Researcher: The target is the acetyltransferase YqkA from the Terrabacteria group, possibly one domain of it, and the binder is a nanobody. Residues are numbered sequentially along each chain shown.

Target sequence: MIKRIDFQDIHLTKKLFELQRASYHVEAELIGFFDLPPLKESFEEFQRCDETFLGYFYEDELTGALSFTTDGEELTICRMVVHPNHFRKGIAQMLLYDLEENNPESTILKVSTGKDNFPAKPYI
Starting nanobody, the first parent: QVQLQESGGGLVQAGGSLRLSCAASGSIDSNYVFGWYRQAPGKEREFVAGITGRGIRLYADSVKGRFTISRDNDTVYLQMNSLKPEDTAVYYCAAASDIAGLLFALPDYWGQGTQVTVSS

Modelled complex:
Amino acid sequence: MIKRIDFQDIHLTKKLFELQRASYHVEAELIGFFDLPPLKESFEEFQRCDETFLGYFYEDELTGALSFTTDGEELTICRMVVHPNHFRKGIAQMLLYDLEENNPESTILKVSTGKDNFPAKPYI
Amino acid sequence: QVQLQESGGGLVQAGGSLRLSCAASGSIDSNYVFGWYRQAPGKEREFVAGITGRGIRLYADSVKGRFTISRDNDTVYLQMNSLKPEDTAVYYCAAASDIAGLLFALPDYWGQGTQVTVSS
């Protein structure tokens, strides 16, 4: 099940923050470098994020997420994270499909150029 | 089964334009997503632009507003305007069964590449 994450739900927002850290921790191990900006982001900083998050839920567990922003016909994909325990299950693919289906006014998709936007990319 | 052939590369002065073409041949599913990657000497191959079977266009932030991808049946075009020396690379056409294949550099098919050189 895929649904938008309401940042006013503090418990769900904390689970999302923990998901992001778990995913980036795997990336840090893969490249041997732990000084990654998302691993240095505080929960308070994350709460002020102006991106829209879609969460993938499996048996009520948040297992993956995608974030984006919109500006007219343009949609910018900012982050894509999958929990390490749920790698290779097509979660990233399903999040992208849902994003495309539910944003028909967006005829242009932009991908943010941050090198760590998609941590553990071969596995998600 | 699918072959991708790029053309339209060359030498151009900074600020100039080039149009790349990618002709696809073989058995092509109409749902395939097509894209362009580039690789500069000593760097990793990077995503540039893509287009879905429904015509949704994807762009890397680095080419924002300068490049336009389009598709006419089995031919994919990349219009490159306002070219900079940093755009110098071998440009590769690619085809994947979905958007994830393009974004994660795991397409089903690659072309052989066409050189684009932007002089200052």

Modeller: Everything said here about structure or binding comes from a prediction model; none of it has been measured at the bench.

Researcher: Take R57S + F104Q first. What do the old residues do?

Modeller: R57, in the binder's CDR2, pairs backbone to backbone with the target's T107 and L109. F104, in CDR3, packs against A92, F118, K121 and I124. The variant ranks about level with the parent, so the parent stays. S57 only grazes L109 and Q104 only grazes P122 and I124, but the pose shifts, and R54 and I56 now pack on Y97. Perhaps those gains offset the losses.

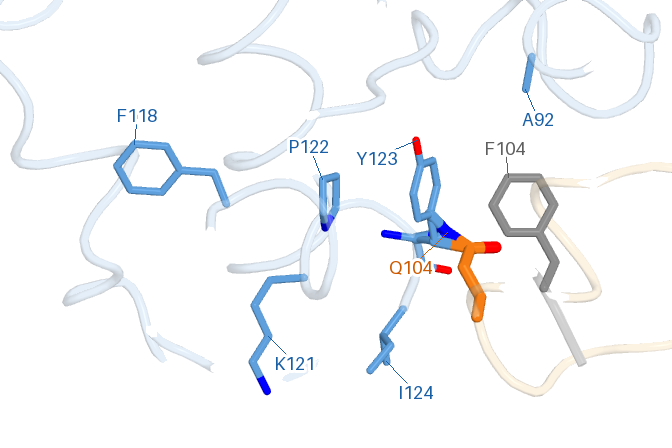
Close-up of F104Q, with the old side chain gray, the new one orange and the target's A92, F118, K121, P122, Y123 and I124 blue. Here and below, any dashes link polar atoms that lie close in one sampled model; the text goes by what most predictions agree on, which may be fewer bonds.

Researcher: Next, Y32I + G53S, in CDR1 and CDR2. Does either old residue touch the target?

Modeller: Neither does so steadily. This variant also ranks about level, and the parent is unchanged. I32 still finds no steady partner, and S53 merely brushes Y97. Swaps at positions that bear so little on the target probably have little to alter, although the pose does move.

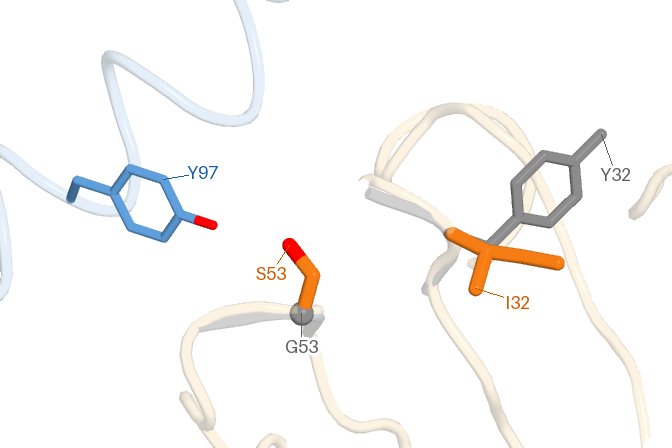
Close-up of Y32I and G53S, with the old binder laid onto the new pose and the target's Y97 drawn.

Researcher: What about D29S + Y59E + F104H? F104 has the packing you described.

Modeller: D29, in CDR1, has no steady contact. Y59, in CDR2, packs on I108 and pairs through its backbone with L109 and V111. The variant ranks far better and becomes the parent, carrying all three swaps. E59 keeps Y59's contacts and adds a salt bridge with K110. H104 packs on Y24, E27 and F118, and hydrogen-bonds to E27 and to the backbone of M80. S29 still touches nothing steadily. An acid facing a lysine and a polar ring near E27 plausibly help, but the three swaps come together and the pose shifts, so the credit can't be divided.

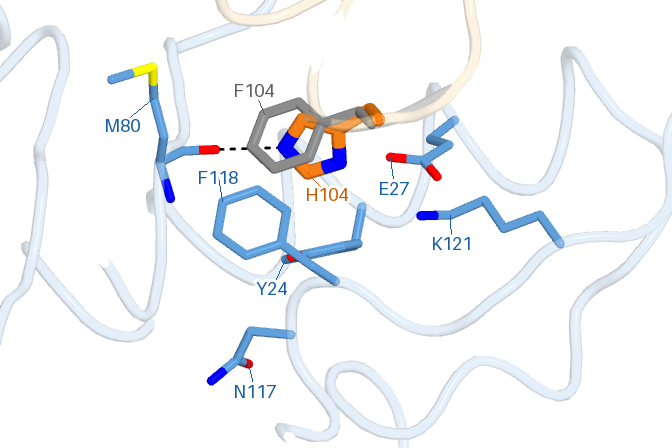
Close-up of F104H, with the old binder laid onto the new pose and the target's Y24, E27, M80, N117, F118 and K121 drawn.

Researcher: From that parent, consider T52V + L103F. What is in place beforehand?

Modeller: T52, in CDR2, lightly touches L96 and Y97, while L103, in CDR3, packs on M80, V111 and F118. The variant ranks far worse, and the parent stays. V52 gains packing on Q93 and L96. F103 reaches I77 but loses F118, and nearby I99 and A100 both lose M80. The bulkier ring may unsettle the fit of CDR3.

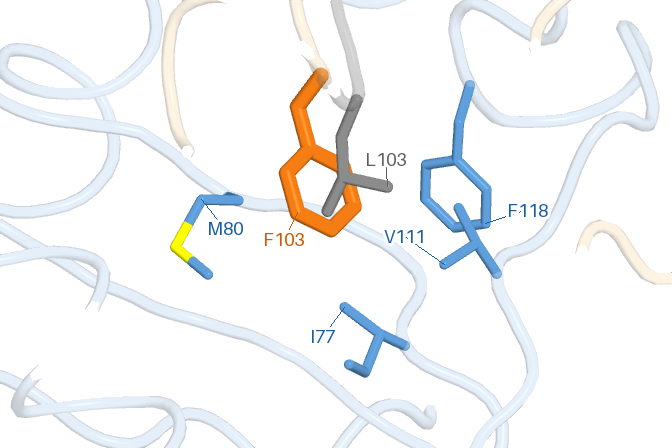
Close-up of L103F, with the target's I77, M80, V111 and F118 drawn.

Researcher: And L103F with different company, T52R + I56N + L103F?

Modeller: I56, in CDR2, packs on Y97, E100 and L109; the other two old residues are as before. This one ranks far worse too, so the parent holds. The model finds no binding arrangement it trusts, which leaves no new contacts to interpret. Asparagine is a polar replacement for an oily side chain, a possible factor, but no single swap can be blamed.

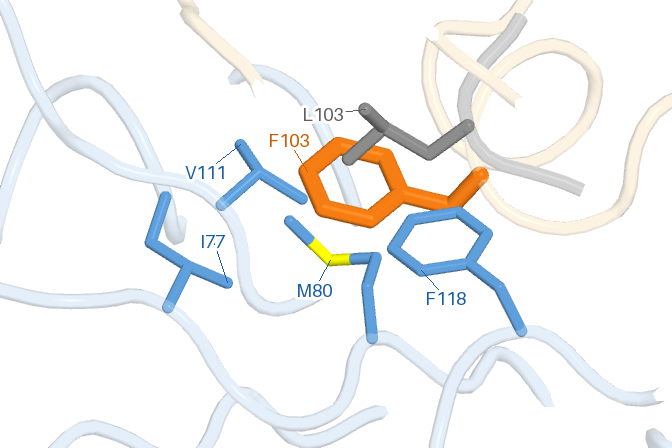
Close-up of L103F, with the target's I77, M80, V111 and F118 drawn.

Researcher: Now two CDR2 swaps, R54V + L58R.

Modeller: R54 packs on Y97 and forms a salt bridge with E101. L58 packs on L109 and V111. The variant ranks far worse, and the parent is kept. Again the predicted placement is too uncertain to read. One likely reason is that R58 would put a charge where an oily side chain meets leucine and valine.

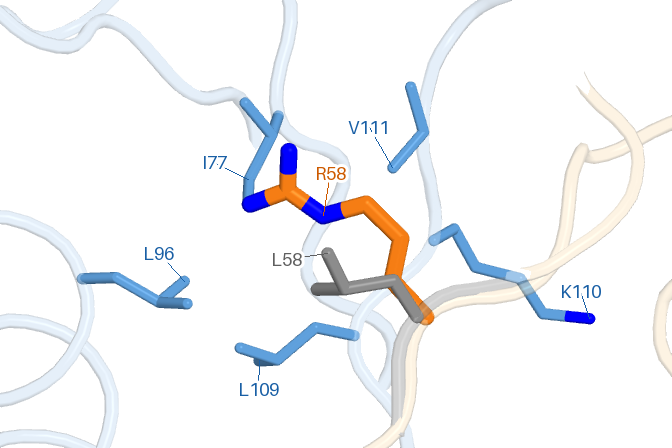
Close-up of L58R, with the variant laid onto the earlier design's pose and the target's I77, L96, L109, K110 and V111 drawn.

Researcher: How does V33Q + L106K compare?

Modeller: V33, in CDR1, just touches Q93, and L106, in CDR3, packs on E27. The variant ranks worse, though not drastically, and isn't carried forward. Q33 does gain a hydrogen bond to Q93, but K106 leaves E27 and only skims L30. Elsewhere, I56 loses Y97 and S97 loses its hydrogen bond to R88. The new bond at Q93 apparently doesn't make up for those losses.

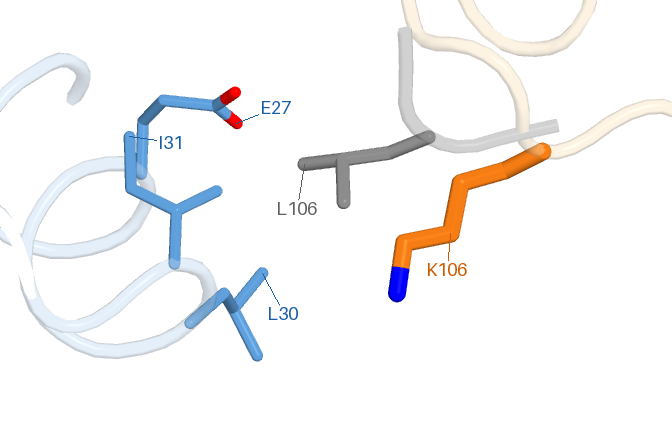
Close-up of L106K, with the target's E27, L30 and I31 drawn.

Researcher: L58M + S97T + I99H changes CDR2 once and CDR3 twice. What are the starting contacts?

Modeller: L58 packs on L109 and V111, S97 hydrogen-bonds to R88, and I99 packs on M80, A92 and Q93. The variant ranks far worse, so the parent remains. No reliable arrangement emerges. Histidine is more polar than isoleucine and may suit that packing spot poorly, but the contacts can't confirm it.

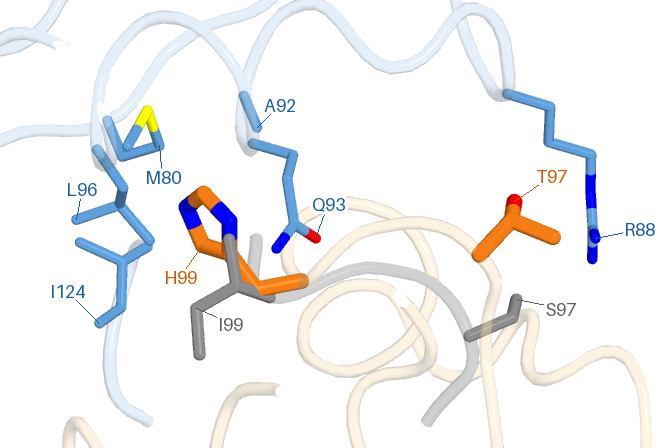
Close-up of S97T and I99H, with the target's M80, R88, A92, Q93, L96 and I124 drawn.

Researcher: L58M returns in L58M + H104Y + D108W. What do the two CDR3 residues contribute?

Modeller: H104 packs on Y24, E27 and F118 and hydrogen-bonds to E27 and to M80's backbone. D108 forms a salt bridge with R88. This variant ranks far worse, and the parent stands. The model again gives no dependable pose. Tryptophan carries no charge, so it can't replace the bridge to R88, which may be part of the problem.

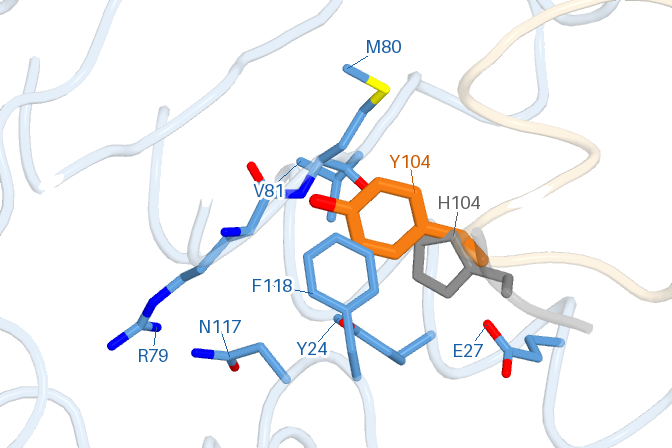
Close-up of H104Y, with the variant laid onto the earlier design's pose and the target's Y24, E27, R79, M80, V81, N117 and F118 drawn.

Researcher: Then E59T + H104K + D108E, where 108 stays acidic. E59 has its backbone pairing, I108 packing and K110 bridge to start with.

Modeller: And H104 and D108 start as just described. The variant ranks far worse; the parent is untouched. E108 keeps the salt bridge with R88, and K104 forms one with E27. But K104 loses Y24, F118 and M80, while T59 keeps only its backbone pairing with V111. Threonine has no charge to offer K110, a plausible part of the cost. Neighbouring D61 also loses its contacts with V111, S112 and T113.

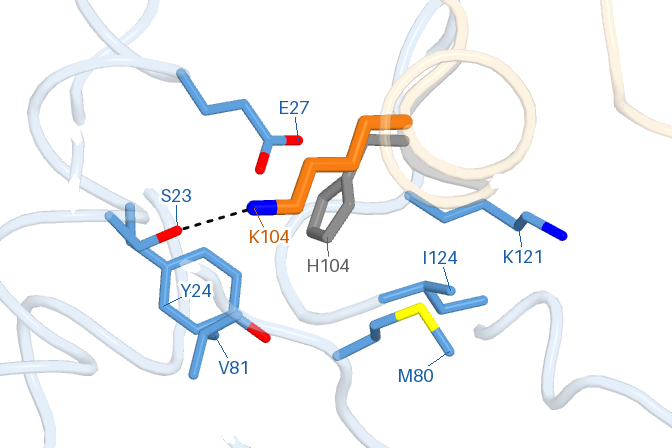
Close-up of H104K, with the target's S23, Y24, E27, M80, V81, K121 and I124 drawn.

Researcher: What happens with V33N + T52R + I99P?

Modeller: V33 lightly touches Q93, T52 lightly touches L96 and Y97, and I99 packs on M80, A92 and Q93. The variant ranks far worse, leaving the parent in place. There is no trustworthy pose to examine. Proline stiffens a chain, which might disturb CDR3, but the trio doesn't isolate that effect.

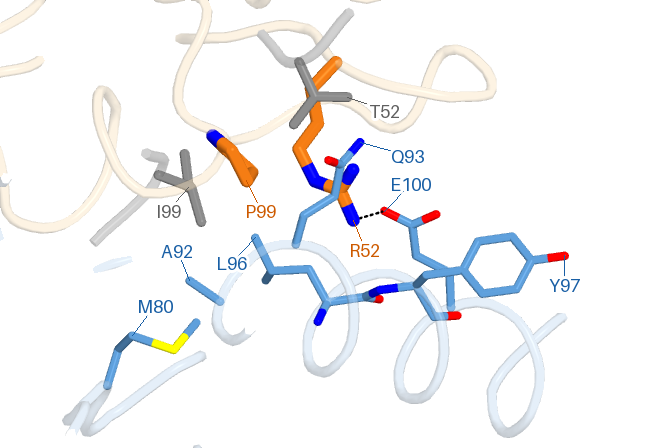
Close-up of T52R and I99P, with the target's M80, A92, Q93, L96, Y97 and E100 drawn.

Researcher: R54K + I99F keeps the positive charge at 54 and puts a ring at 99. How does it fare?

Modeller: R54 starts with Y97 packing and the E101 bridge, I99 with M80, A92 and Q93. The variant ranks worse, and the parent continues. K54 stays on Y97 but loses the bridge. F99 gains L96 and a backbone hydrogen bond to Q93, yet gives up M80 and A92; the larger ring may fit this spot less well. The bridge between E59 and K110 also disappears.

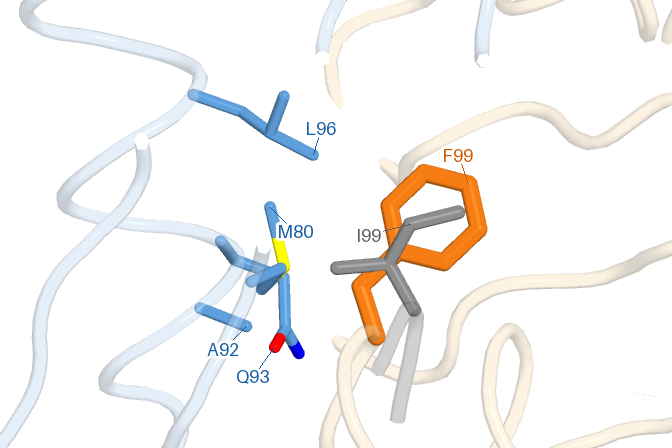
Close-up of I99F, with the target's M80, A92, Q93 and L96 drawn.

Researcher: Next is L58I + S97E + D108K.

Modeller: L58 packs on L109 and V111, while S97 and D108 both engage R88. The variant ranks far worse and isn't adopted. I58 keeps V111 but loses L109. E97 makes a salt bridge with R88, whereas K108 has no steady contact, as might be expected when two positive charges face each other. E59 loses K110 as well.

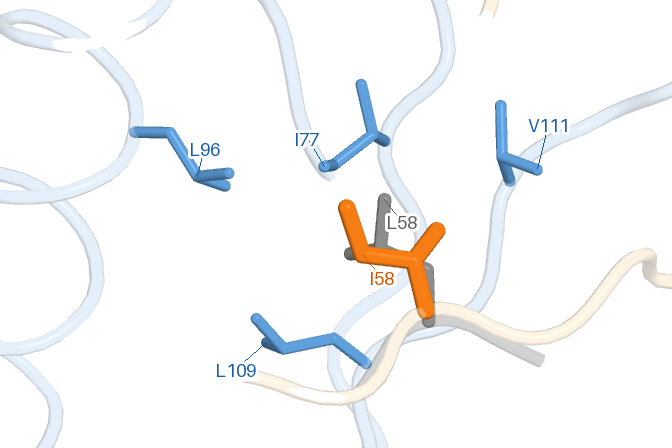
Close-up of L58I, with the target's I77, L96, L109 and V111 drawn.

Researcher: And R57L + I99L?

Modeller: R57 packs on I108 and pairs through its backbone with L109; I99 has its usual M80, A92 and Q93. The variant ranks better and becomes the parent, with both swaps kept. L57 preserves the old contacts. L99 preserves its own and adds L96 plus a backbone hydrogen bond to Q93. Leucine's flexible, oily side chain seems to suit position 99, though the two swaps aren't separated.

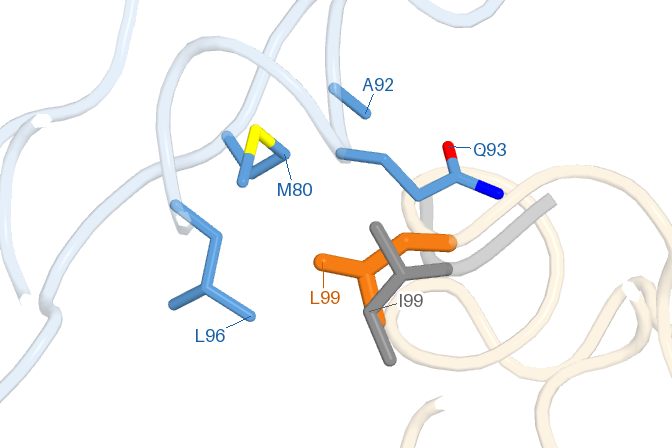
Close-up of I99L, with the target's M80, A92, Q93 and L96 drawn.

Researcher: On this new parent, what does D98G + L103F do?

Modeller: D98, in CDR3, hydrogen-bonds to the backbone of R88, and L103 packs on M80, V111 and F118. The variant ranks far worse, so the parent stays. The pose can't be relied on. Glycine has no side chain to make D98's bond, a likely loss, but F103 is present too.

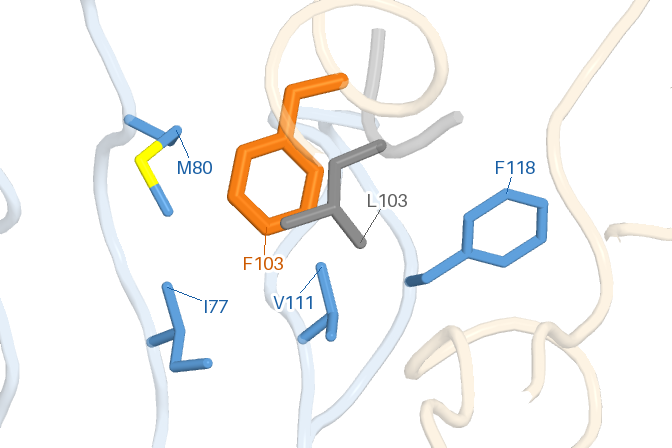
Close-up of L103F, with the target's I77, M80, V111 and F118 drawn.

Researcher: L57Y + L103R changes both leucines. What then?

Modeller: L57 packs on I108 and pairs with L109; L103 is as before. The variant ranks far worse, and neither swap is kept. With no settled pose, the contacts explain nothing directly. A charged arginine among M80, V111 and F118 is a reasonable suspect.

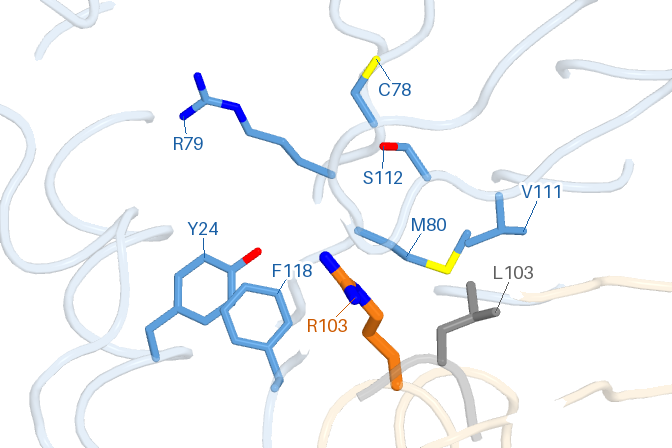
Close-up of L103R, with the target's Y24, C78, R79, M80, V111, S112 and F118 drawn.

Researcher: How about I56S + S97D?

Modeller: I56 packs on L96, Y97, E100 and L109, and S97 makes a backbone hydrogen bond to Q93. The variant ranks better and is the new parent, with both swaps carried forward. S56 trades that packing for a hydrogen bond to E100. D97 keeps the backbone bond and adds packing and a salt bridge with R88, and T52 gains a hydrogen bond to Y97. The acid opposite R88 probably helps, but the pair shares the credit.

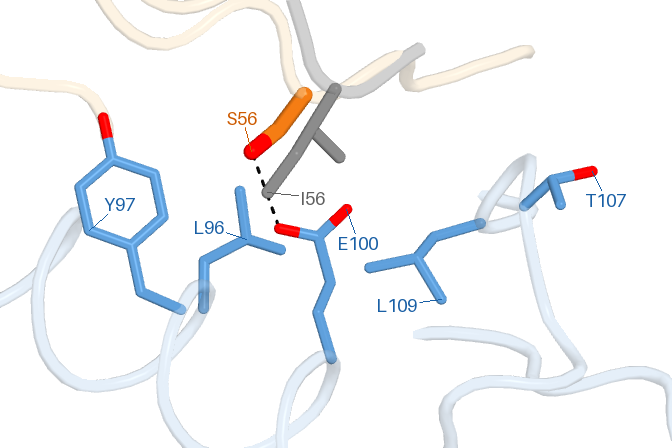
Close-up of I56S, with the target's L96, Y97, E100, T107 and L109 drawn.

Researcher: Now V33L + T52I.

Modeller: V33 packs on Q93, and T52 packs on and hydrogen-bonds to Y97. The variant ranks far worse, and the parent stays. L33 barely reaches Q93. I52 packs on L96 instead, and its side chain can't form the hydrogen bond to Y97. R54 loses E101, and L57 loses I108 and L109.

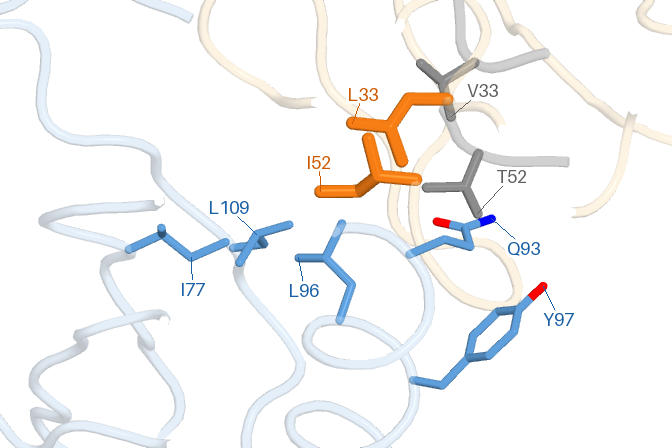
Close-up of V33L and T52I, with the target's I77, Q93, L96, Y97 and L109 drawn.

Researcher: Which design stands best overall?

Modeller: The parent that came from I56S + S97D. It ranks far better than the starting nanobody, and its predicted interface is confident.

Final design: QVQLQESGGGLVQAGGSLRLSCAASGSISSNYVFGWYRQAPGKEREFVAGITGRGSLLEADSVKGRFTISRDNDTVYLQMNSLKPEDTAVYYCAAADDLAGLLHALPDYWGQGTQVTVSS

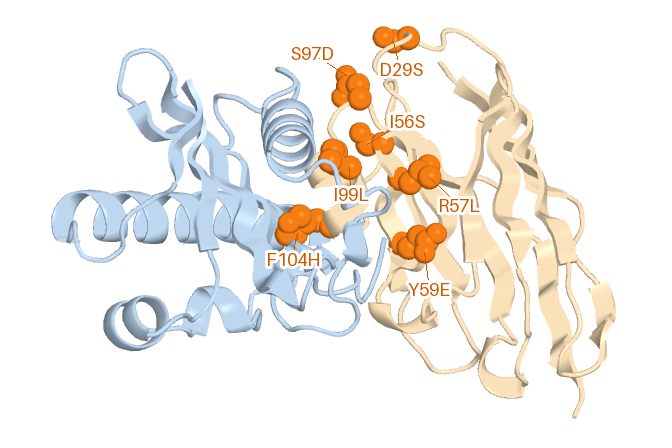
The whole final complex, with the target pale blue, the binder pale orange and the side chains that differ from the start shown as orange spheres.

Researcher: So what does this target want from a binder?

Modeller: The predictions favor oily side chains at the centre: L58 against L96, L109 and V111, and L103 against M80, V111 and F118. Every variant that changes either ranks far worse, including L58M and L58I, though always alongside other swaps. At 99, leucine looks best; histidine, proline and phenylalanine all appear in variants that rank worse.

Around that centre, charge and polarity should match the target. Acids at 97 and 108 suit R88, and D98 holds its backbone. E59 suits K110, R54 suits E101, and H104 serves E27 and M80 together. A matching charge isn't enough by itself: K104 and E97 each make a salt bridge in variants that rank far worse.

At the edges, V33 and T52 are best left alone, since every variant changing them ranks worse, while S56 and L57 belong to variants that rank better. What to avoid is a ring or a charge at 103, a charge at 58, and a positive charge facing R88. Because the swaps were always combined, these are leanings rather than proven rules for each position.